Side-chain preferences of a nanobody against a bacterial anti-sigma factor antagonist

The surface covered by the nanobody was a largely helical face of an anti-sigma factor antagonist from Steroidobacteraceae, where hydrophobic side chains lay among polar and positively charged ones, bordered by loops. All structures described here were computational predictions, and the outcomes were calculated from their interfaces rather than measured.

Target sequence: MEPKDYTMDLDQKLSMGELRVDGEMTIYRANEVAQTLFASVRAHAGDVKLDLSEVSEFDTAGLQLVLMARRIVEANGHRLDLVRPSQCVAEVLDLCNVALTTDPTQAAA

Starting nanobody sequence: QVQLVESGGGLVQAGGSLRLSCAASGFTLGGDFMYWYRQAPGKEREWVAAILFRGGFTEYADSVKGRFTISRDNAKNTVYLQMNSLKPEDTAVYYCYVFLDGEYWGQGTQVTVSA

Structure prediction before any mutation:
Amino acid sequence: MEPKDYTMDLDQKLSMGELRVDGEMTIYRANEVAQTLFASVRAHAGDVKLDLSEVSEFDTAGLQLVLMARRIVEANGHRLDLVRPSQCVAEVLDLCNVALTTDPTQAAA
Amino acid sequence: QVQLVESGGGLVQAGGSLRLSCAASGFTLGGDFMYWYRQAPGKEREWVAAILFRGGFTEYADSVKGRFTISRDNAKNTVYLQMNSLKPEDTAVYYCYVFLDGEYWGQGTQVTVSA
Repeated sequence: MEPKDYTMDLDQKLSMGELRVDGEMTIYRANEVAQTLFASVRAHAGDVKLDLSEVSEFDTAGLQLVLMARRIVEANGHRLDLVRPSQCVAEVLDLCNVALTTDPTQAAA
Repeated sequence: QVQLVESGGGLVQAGGSLRLSCAASGFTLGGDFMYWYRQAPGKEREWVAAILFRGGFTEYADSVKGRFTISRDNAKNTVYLQMNSLKPEDTAVYYCYVFLDGEYWGQGTQVTVSA
């Protein structure tokens, strides 16, 4: 059984709250990504940076996964920031007005 | 037009149970999460449970795990929240919520748990 997605960050990055999802974040992978992504964010005790630079396909189901991950982290009193969105991710985030960070001082930039 | 309508709230004794419903119209749930949130008097709205409509994946806030169960009926475009072992701390207005092209909230249903 794989402890982490092969495309996820090394143990050191995980200990610093940085996670990466590679490949498709689409309706076809939604349940698979949900299982690995949400387990990873629950394992962190603090703020999370979610690296989306290697996401090759992203649809509204992908957006739902990102938003749910953010809800999980926020329920623990912390913040999930989206970092380095690939072009396909950035387009969907922009169309739906989803902020990269929820910190008002950072979101205003 | 997107509408979310909650029902099933009420007054119940501690230890009791309630089942909330959220009927969605104006869209068909697919690769979306539908959420339950709640807001107690004087507190911020907090996430309670979520279900990924396709495939039925569920998540819960720690405060309700083991007591609350979210479920769905795809044919009715409806999500349920079964609340068991209710505590006075569960007293709140319960909202269903979905993010589609923006945020959509129901009007809420009051749950009051008496000691």

Residues were numbered sequentially along each chain, without an antibody scheme. Initially, binder F33, Y35, W47 and A50 gathered around target M68. Binder E59 formed a salt bridge with target R42, and binder F99 lay against target L63, L67, C96 and V98. Each design was made from, and compared with, the best sequence up to that point, termed the parent sequence.

The first design combined F to I at position 57 with Y to N at position 97. The predicted affinity conferred by the pair exceeded that of the starting sequence. In CDR2, the smaller isoleucine still met target A34 and F38 but exchanged target Q35 for N31. In CDR3, the asparagine gave up the tyrosine's hydrogen bond to target R71, which instead formed a salt bridge with binder E103. This charge pairing may have outweighed the contacts lost by binder L52 and R54. The design became the parent sequence.

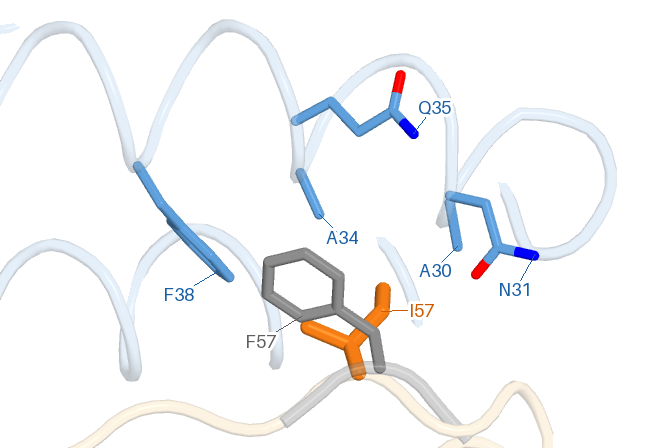
F to I at position 57 near target N31, A34 and F38, with the old side chain gray, the new one orange and target residues blue. Each close-up shows one of several predicted models, with close polar atoms joined by dashes; a bond that most other predictions lack is treated as absent in the text.

In the variant with F to L at position 33 and I to Y at position 57, predicted recognition of the target was far poorer. No reliable complex emerged, so the new contacts were unknown. Binder F33, in CDR1, had rested against target F38, Q64 and M68, and leucine may have been too small to span them, although the two replacements were not separated.

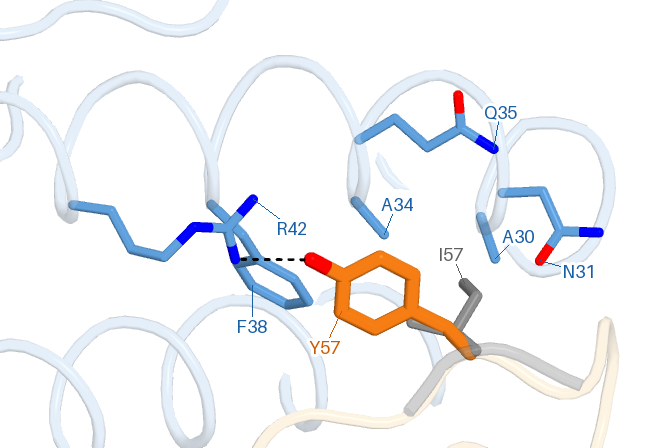
I to Y at position 57 near target A34, Q35 and F38.

There was reason to expect that Y to L at position 35, with I to V at position 57, made binding neither stronger nor weaker. Leucine, in CDR1, stayed against target R71 but lost the hydrogen bond to it and the contact with target M68, while valine reached only target A34. New contacts from binder F53 to target A30, A61 and Q64 possibly compensated. The parent sequence was retained.

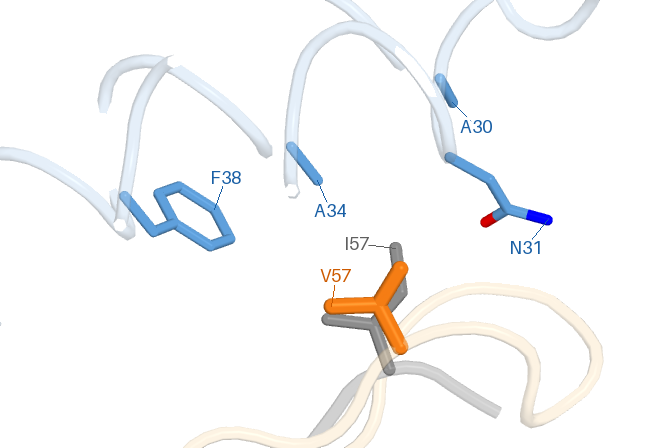
I to V at position 57 near target N31, A34 and F38.

Together, G to N at position 31 and F to Y at position 99 seemed to enhance computed affinity. The CDR1 asparagine settled against target I27 and A61, which glycine had only grazed. In CDR3, tyrosine kept the contacts with target Q64 and L67, reached target V98, and formed hydrogen bonds to the backbone of target C96 and N97. A ring bearing a hydroxyl plausibly suited this meeting of hydrophobic side chains and accessible backbone. Binder D101 also gained a backbone hydrogen bond to target N97. Both replacements were carried forward.

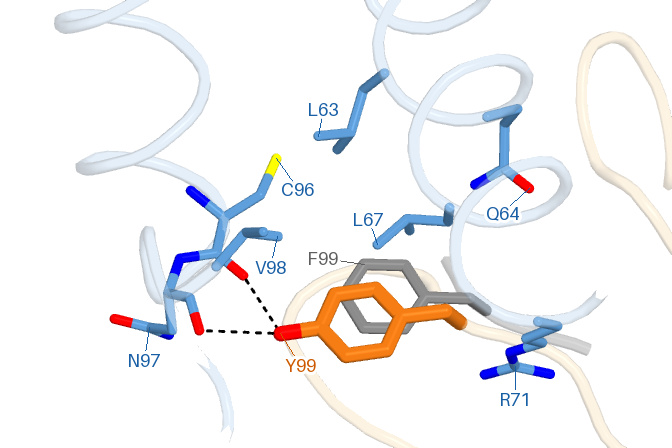
F to Y at position 99 near target L67, C96, N97 and V98.

For L to Y at position 52 with G to W at position 102, the computed verdict was a large loss. The CDR2 tyrosine made firmer contact with target A30, but the tryptophan found no lasting partner. Hydrogen bonds from binder Y35 and Y99 to the backbone of target M68 and N97, respectively, disappeared, suggesting that the added bulk had shifted the fit.

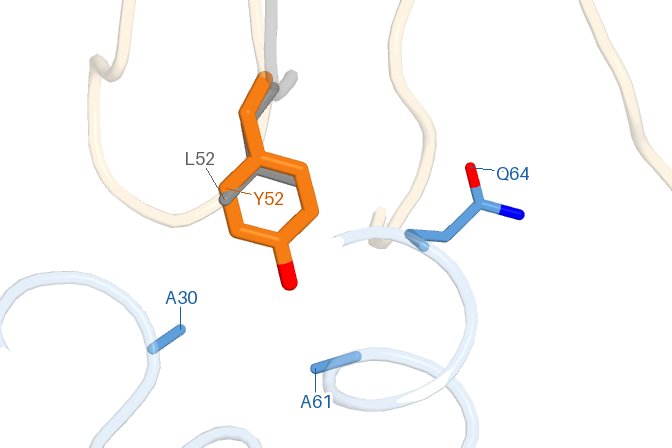
L to Y at position 52 near target A30, A61 and Q64.

The predicted affinity conferred by E to W at position 59 and Y to Q at position 99 trailed that of the parent sequence by a wide margin. The nanobody could not be placed with confidence. The pair removed both the CDR2 carboxylate that met target R42 and the ring that covered target L67 and V98, and either loss could have mattered.

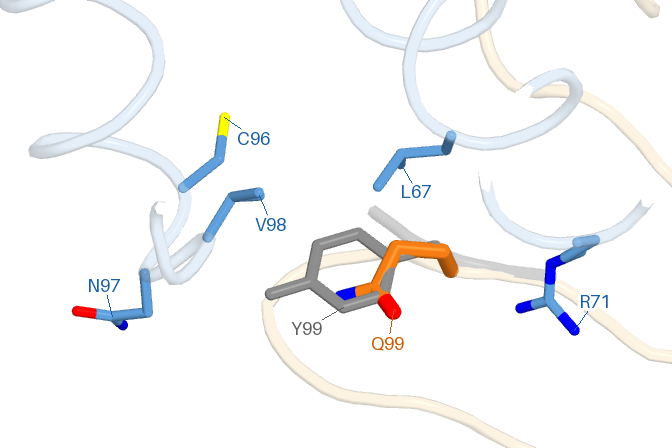
Y to Q at position 99 near target L67, C96 and V98.

In the design carrying N to Y at position 31 and D to E at position 32, modelled recognition was better. Tyrosine lay on target I27 and A30, where asparagine had met I27 and A61. Glutamate, one methylene longer than aspartate, turned a glancing contact with target Q64 into close packing. Greater reach from CDR1 probably helped, though neither residue could be credited alone. This became the parent sequence.

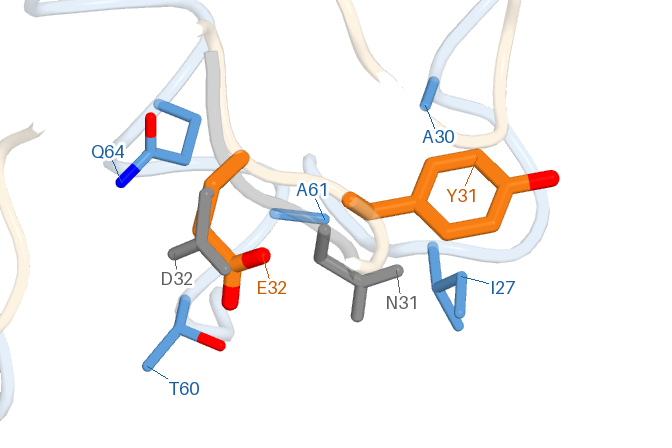
N to Y at position 31 and D to E at position 32 near target I27, A30 and Q64.

The replacements F to R at position 33 and Y to S at position 99 were expected to make binding much weaker. No dependable binding orientation was found. Binder F33 had been surrounded by target F38, Q64, L65 and M68, a mostly nonpolar setting likely to disfavor a charge, and serine offered little of the surface that tyrosine had laid on target L67 and V98.

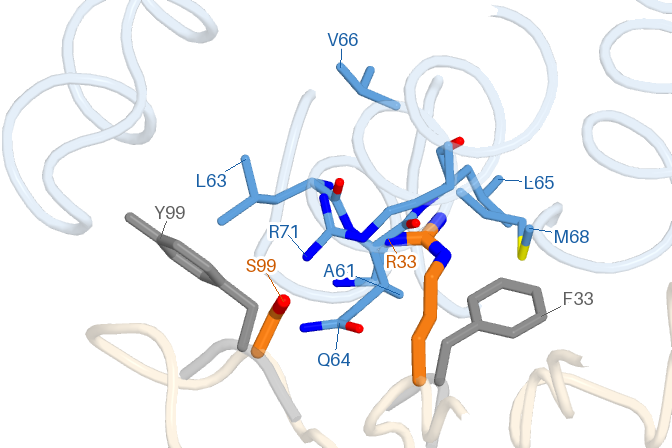
F to R at position 33 and Y to S at position 99, overlaid on the parent pose near target Q64, L65 and M68.

Pairing L to I at position 100 with D to E at position 101 seemed to leave predicted affinity intact. Isoleucine, like leucine, merely brushed target C96. Glutamate preserved the backbone hydrogen bond to target N97, which presumably depended little on side-chain length. Neither CDR3 replacement was adopted.

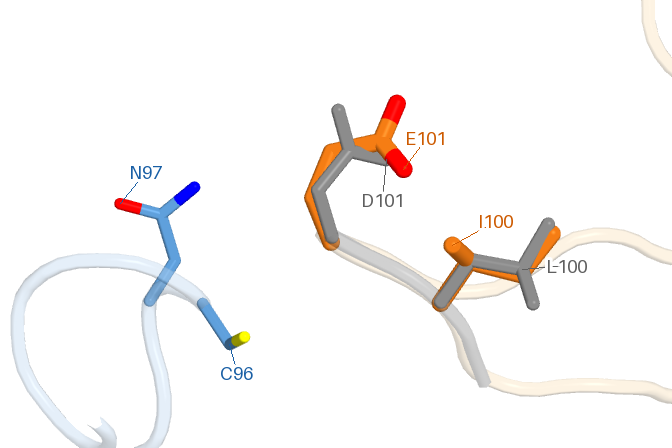
L to I at position 100 and D to E at position 101 near target C96 and N97.

Evaluation of Y to F at position 35 with E to D at position 103 returned a predicted loss. Phenylalanine still lay against target M68 and R71 but, lacking a hydroxyl, made no hydrogen bond to the M68 backbone. Aspartate kept the salt bridge to target R71. The missing bond or the shorter acid may have been responsible, though the earlier design with leucine at position 35 had managed without the hydroxyl.

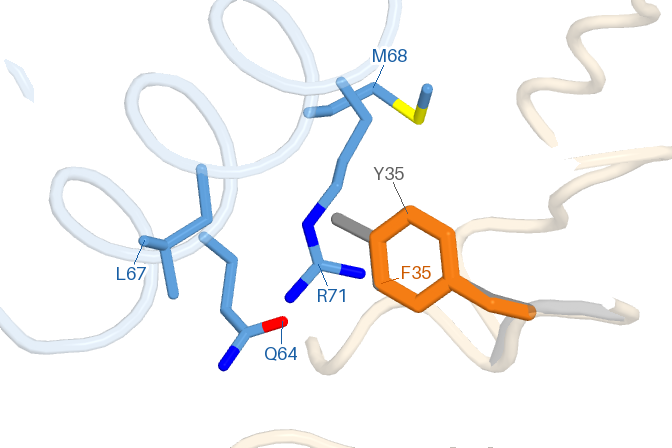
Y to F at position 35 near target M68 and R71.

With E to M at position 59 and G to V at position 102, computed affinity fell below that of the parent sequence. Methionine maintained packing against target F38 and M68 but could not pair by charge with target R42, which formed a salt bridge with binder D62 instead. Valine scarcely reached the target. The substitute bridge may have been inadequate, or the branched valine may have constrained CDR3.

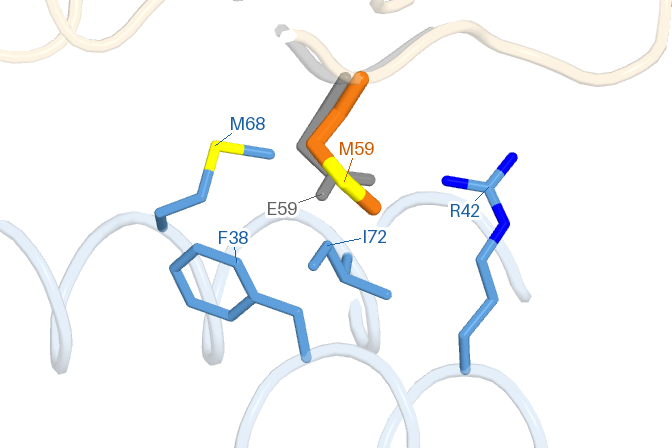
E to M at position 59 near target F38, R42 and M68.

In the variant with E to Q at position 32 and L to Y at position 100, predicted recognition was poorer. Glutamine met target Q64 as glutamate had, whereas tyrosine made no persistent contact. Neighboring binder D101 lost its backbone hydrogen bond to target N97, hinting at a disturbed CDR3 loop.

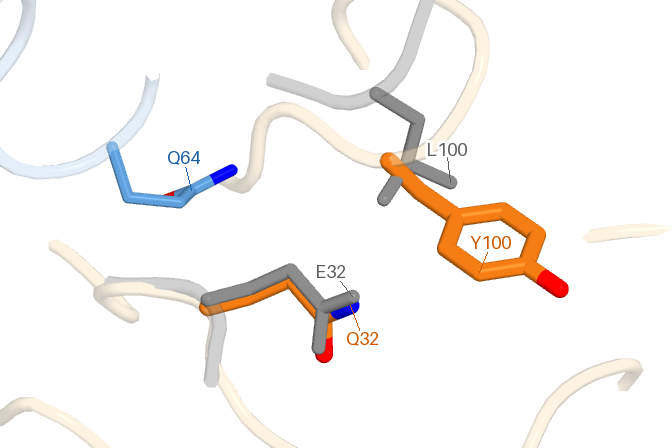
E to Q at position 32 and L to Y at position 100, with target Q64.

There were grounds to expect that E to Q at position 59, with Y to W at position 99, made binding far weaker. The modelled complex was too uncertain to interpret. Glutamine lacked the charge that had complemented target R42, and tryptophan, though aromatic, may have been too bulky or unable to reproduce the tyrosine's bonds to the backbone of target C96 and N97.

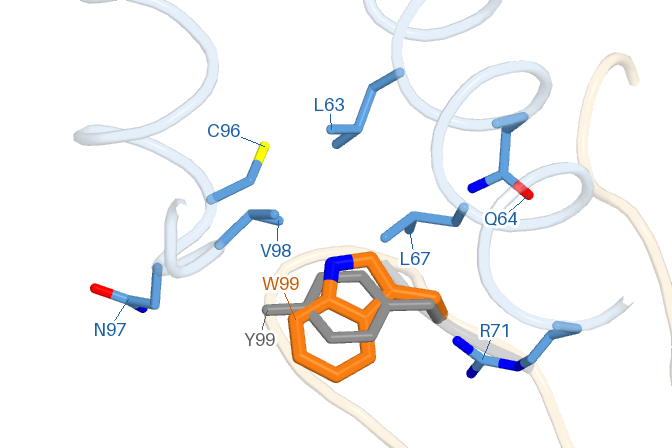
Y to W at position 99, overlaid on the parent pose near target L67, C96 and N97.

Introducing N to D at position 97 and D to E at position 101 appeared to leave modelled affinity about the same. The aspartate formed a salt bridge with target R71, which asparagine had hardly reached, and the backbone bond from position 101 persisted. Since binder E103 already paired with that arginine, a second acid perhaps added little. The parent sequence stood.

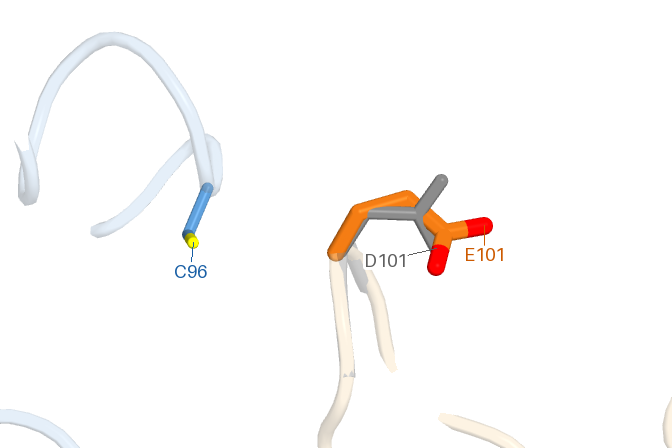
D to E at position 101 near target C96.

The computed verdict on Y to T at position 35 with D to F at position 101 was a loss. Phenylalanine kept the backbone bond to target N97 and added packing on target L95 and C96. The short threonine, however, left target M68 and nearly left R71, and binder E103 lost its salt bridge. These losses apparently outweighed the new loop contacts.

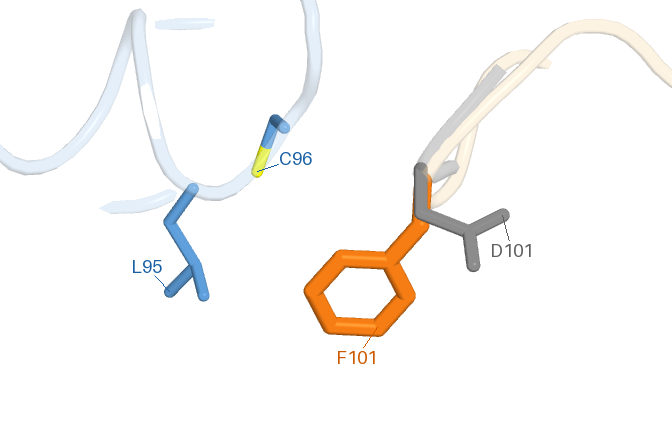
D to F at position 101 near target L95 and C96.

The predicted affinity conferred by N to S at position 97 and L to I at position 100 roughly equaled that of the parent sequence, which was kept. Serine dropped a marginal contact with target R71, and isoleucine only skimmed target L63 and C96. Neither position seemed to have had much direct contact to lose.

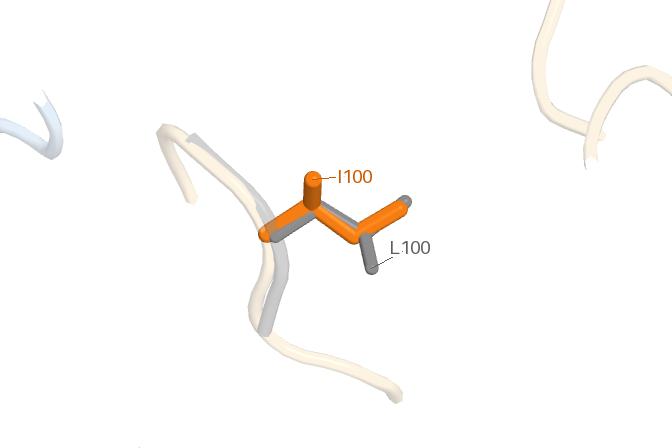
L to I at position 100, with no target residue near enough to be drawn.

In the design combining Y to T at position 35 with I to Y at position 57, modelled recognition was intact. Threonine again lost target M68, and the salt bridge from binder E103 again disappeared. This time, tyrosine spread across target A34, Q35 and F38, where isoleucine had met only target N31, and binder W47 engaged target R71. These gains possibly balanced the losses, but the design was not carried forward.

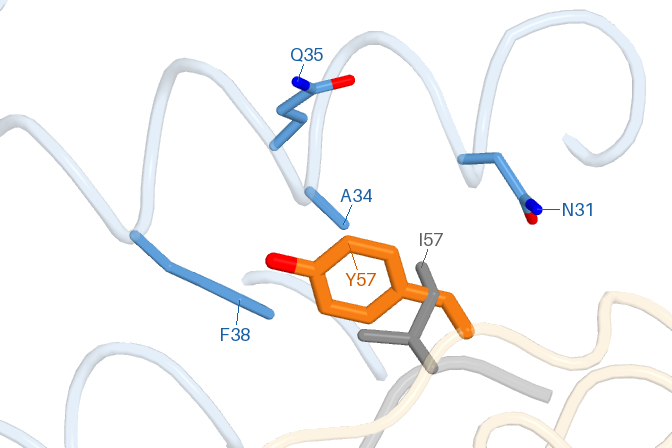
I to Y at position 57 near target N31, A34, Q35 and F38.

The combination of E to D at position 32 and Y to A at position 99 was expected to weaken binding greatly. Aspartate fell back from target Q64. Alanine retained the backbone hydrogen bond to that glutamine but none of the tyrosine's other contacts, and the bonds from binder Y37 to target R71 and from binder D101 to target N97 were lost. The ring had probably supported its neighbors as well as covering the target.

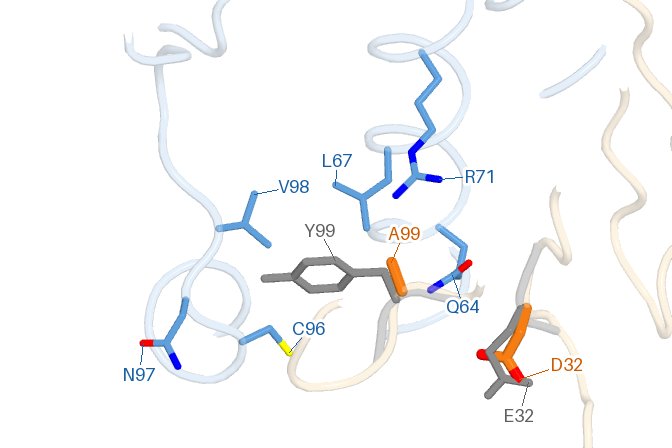
E to D at position 32 and Y to A at position 99 near target Q64, L67 and V98.

Replacement of D to P at position 101 and G to S at position 102 seemed to diminish predicted affinity sharply. Proline, which restricts the backbone and lacks an amide hydrogen, made no hydrogen bond to target N97, and serine had no stable contact. Binder Y99 also lost its bond to that asparagine's backbone, consistent with a change in loop shape.

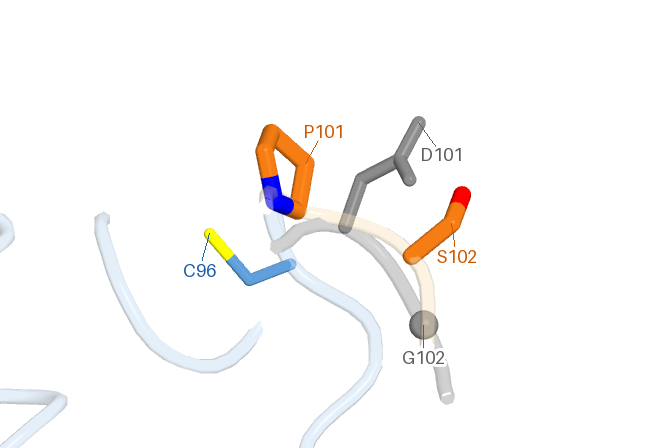
D to P at position 101 and G to S at position 102 near target C96.

The best design overall was the seventh, whose predicted binding far surpassed that of the start and whose interface was modelled with confidence. It differed from the starting nanobody by Y31, E32, I57, N97 and Y99.

Final nanobody sequence: QVQLVESGGGLVQAGGSLRLSCAASGFTLGYEFMYWYRQAPGKEREWVAAILFRGGITEYADSVKGRFTISRDNAKNTVYLQMNSLKPEDTAVYYCNVYLDGEYWGQGTQVTVSA

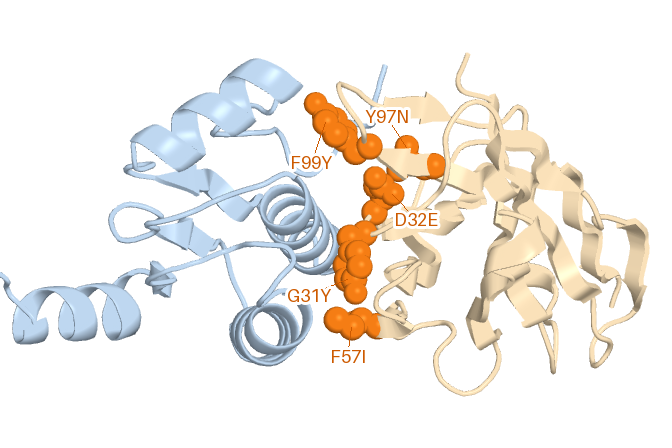
The final complex, with the target pale blue, the binder pale orange and the side chains that differ from the start as orange spheres.

The predictions favored an aromatic core, with binder F33 and W47 on the hydrophobic patch around target M68, and binder Y99 covering target L67 and V98 while bonding to the adjacent loop backbone. Around this core they favored acids at binder positions 59 and 103, facing target R42 and R71, and the longer pair Y31 and E32 toward target I27, A30 and Q64. Binder positions 57 and 97 accepted several side chains, and positions 100 and 101 accepted conservative replacements. Tyrosine remained the safer choice at position 35, since its removal was neutral only when other contacts appeared. Because replacements came in pairs, these individual preferences were inferences. The predictions argued most consistently against replacing binder F33, E59, Y99 or G102, and against CDR3 changes that broke the hydrogen bonds to target N97.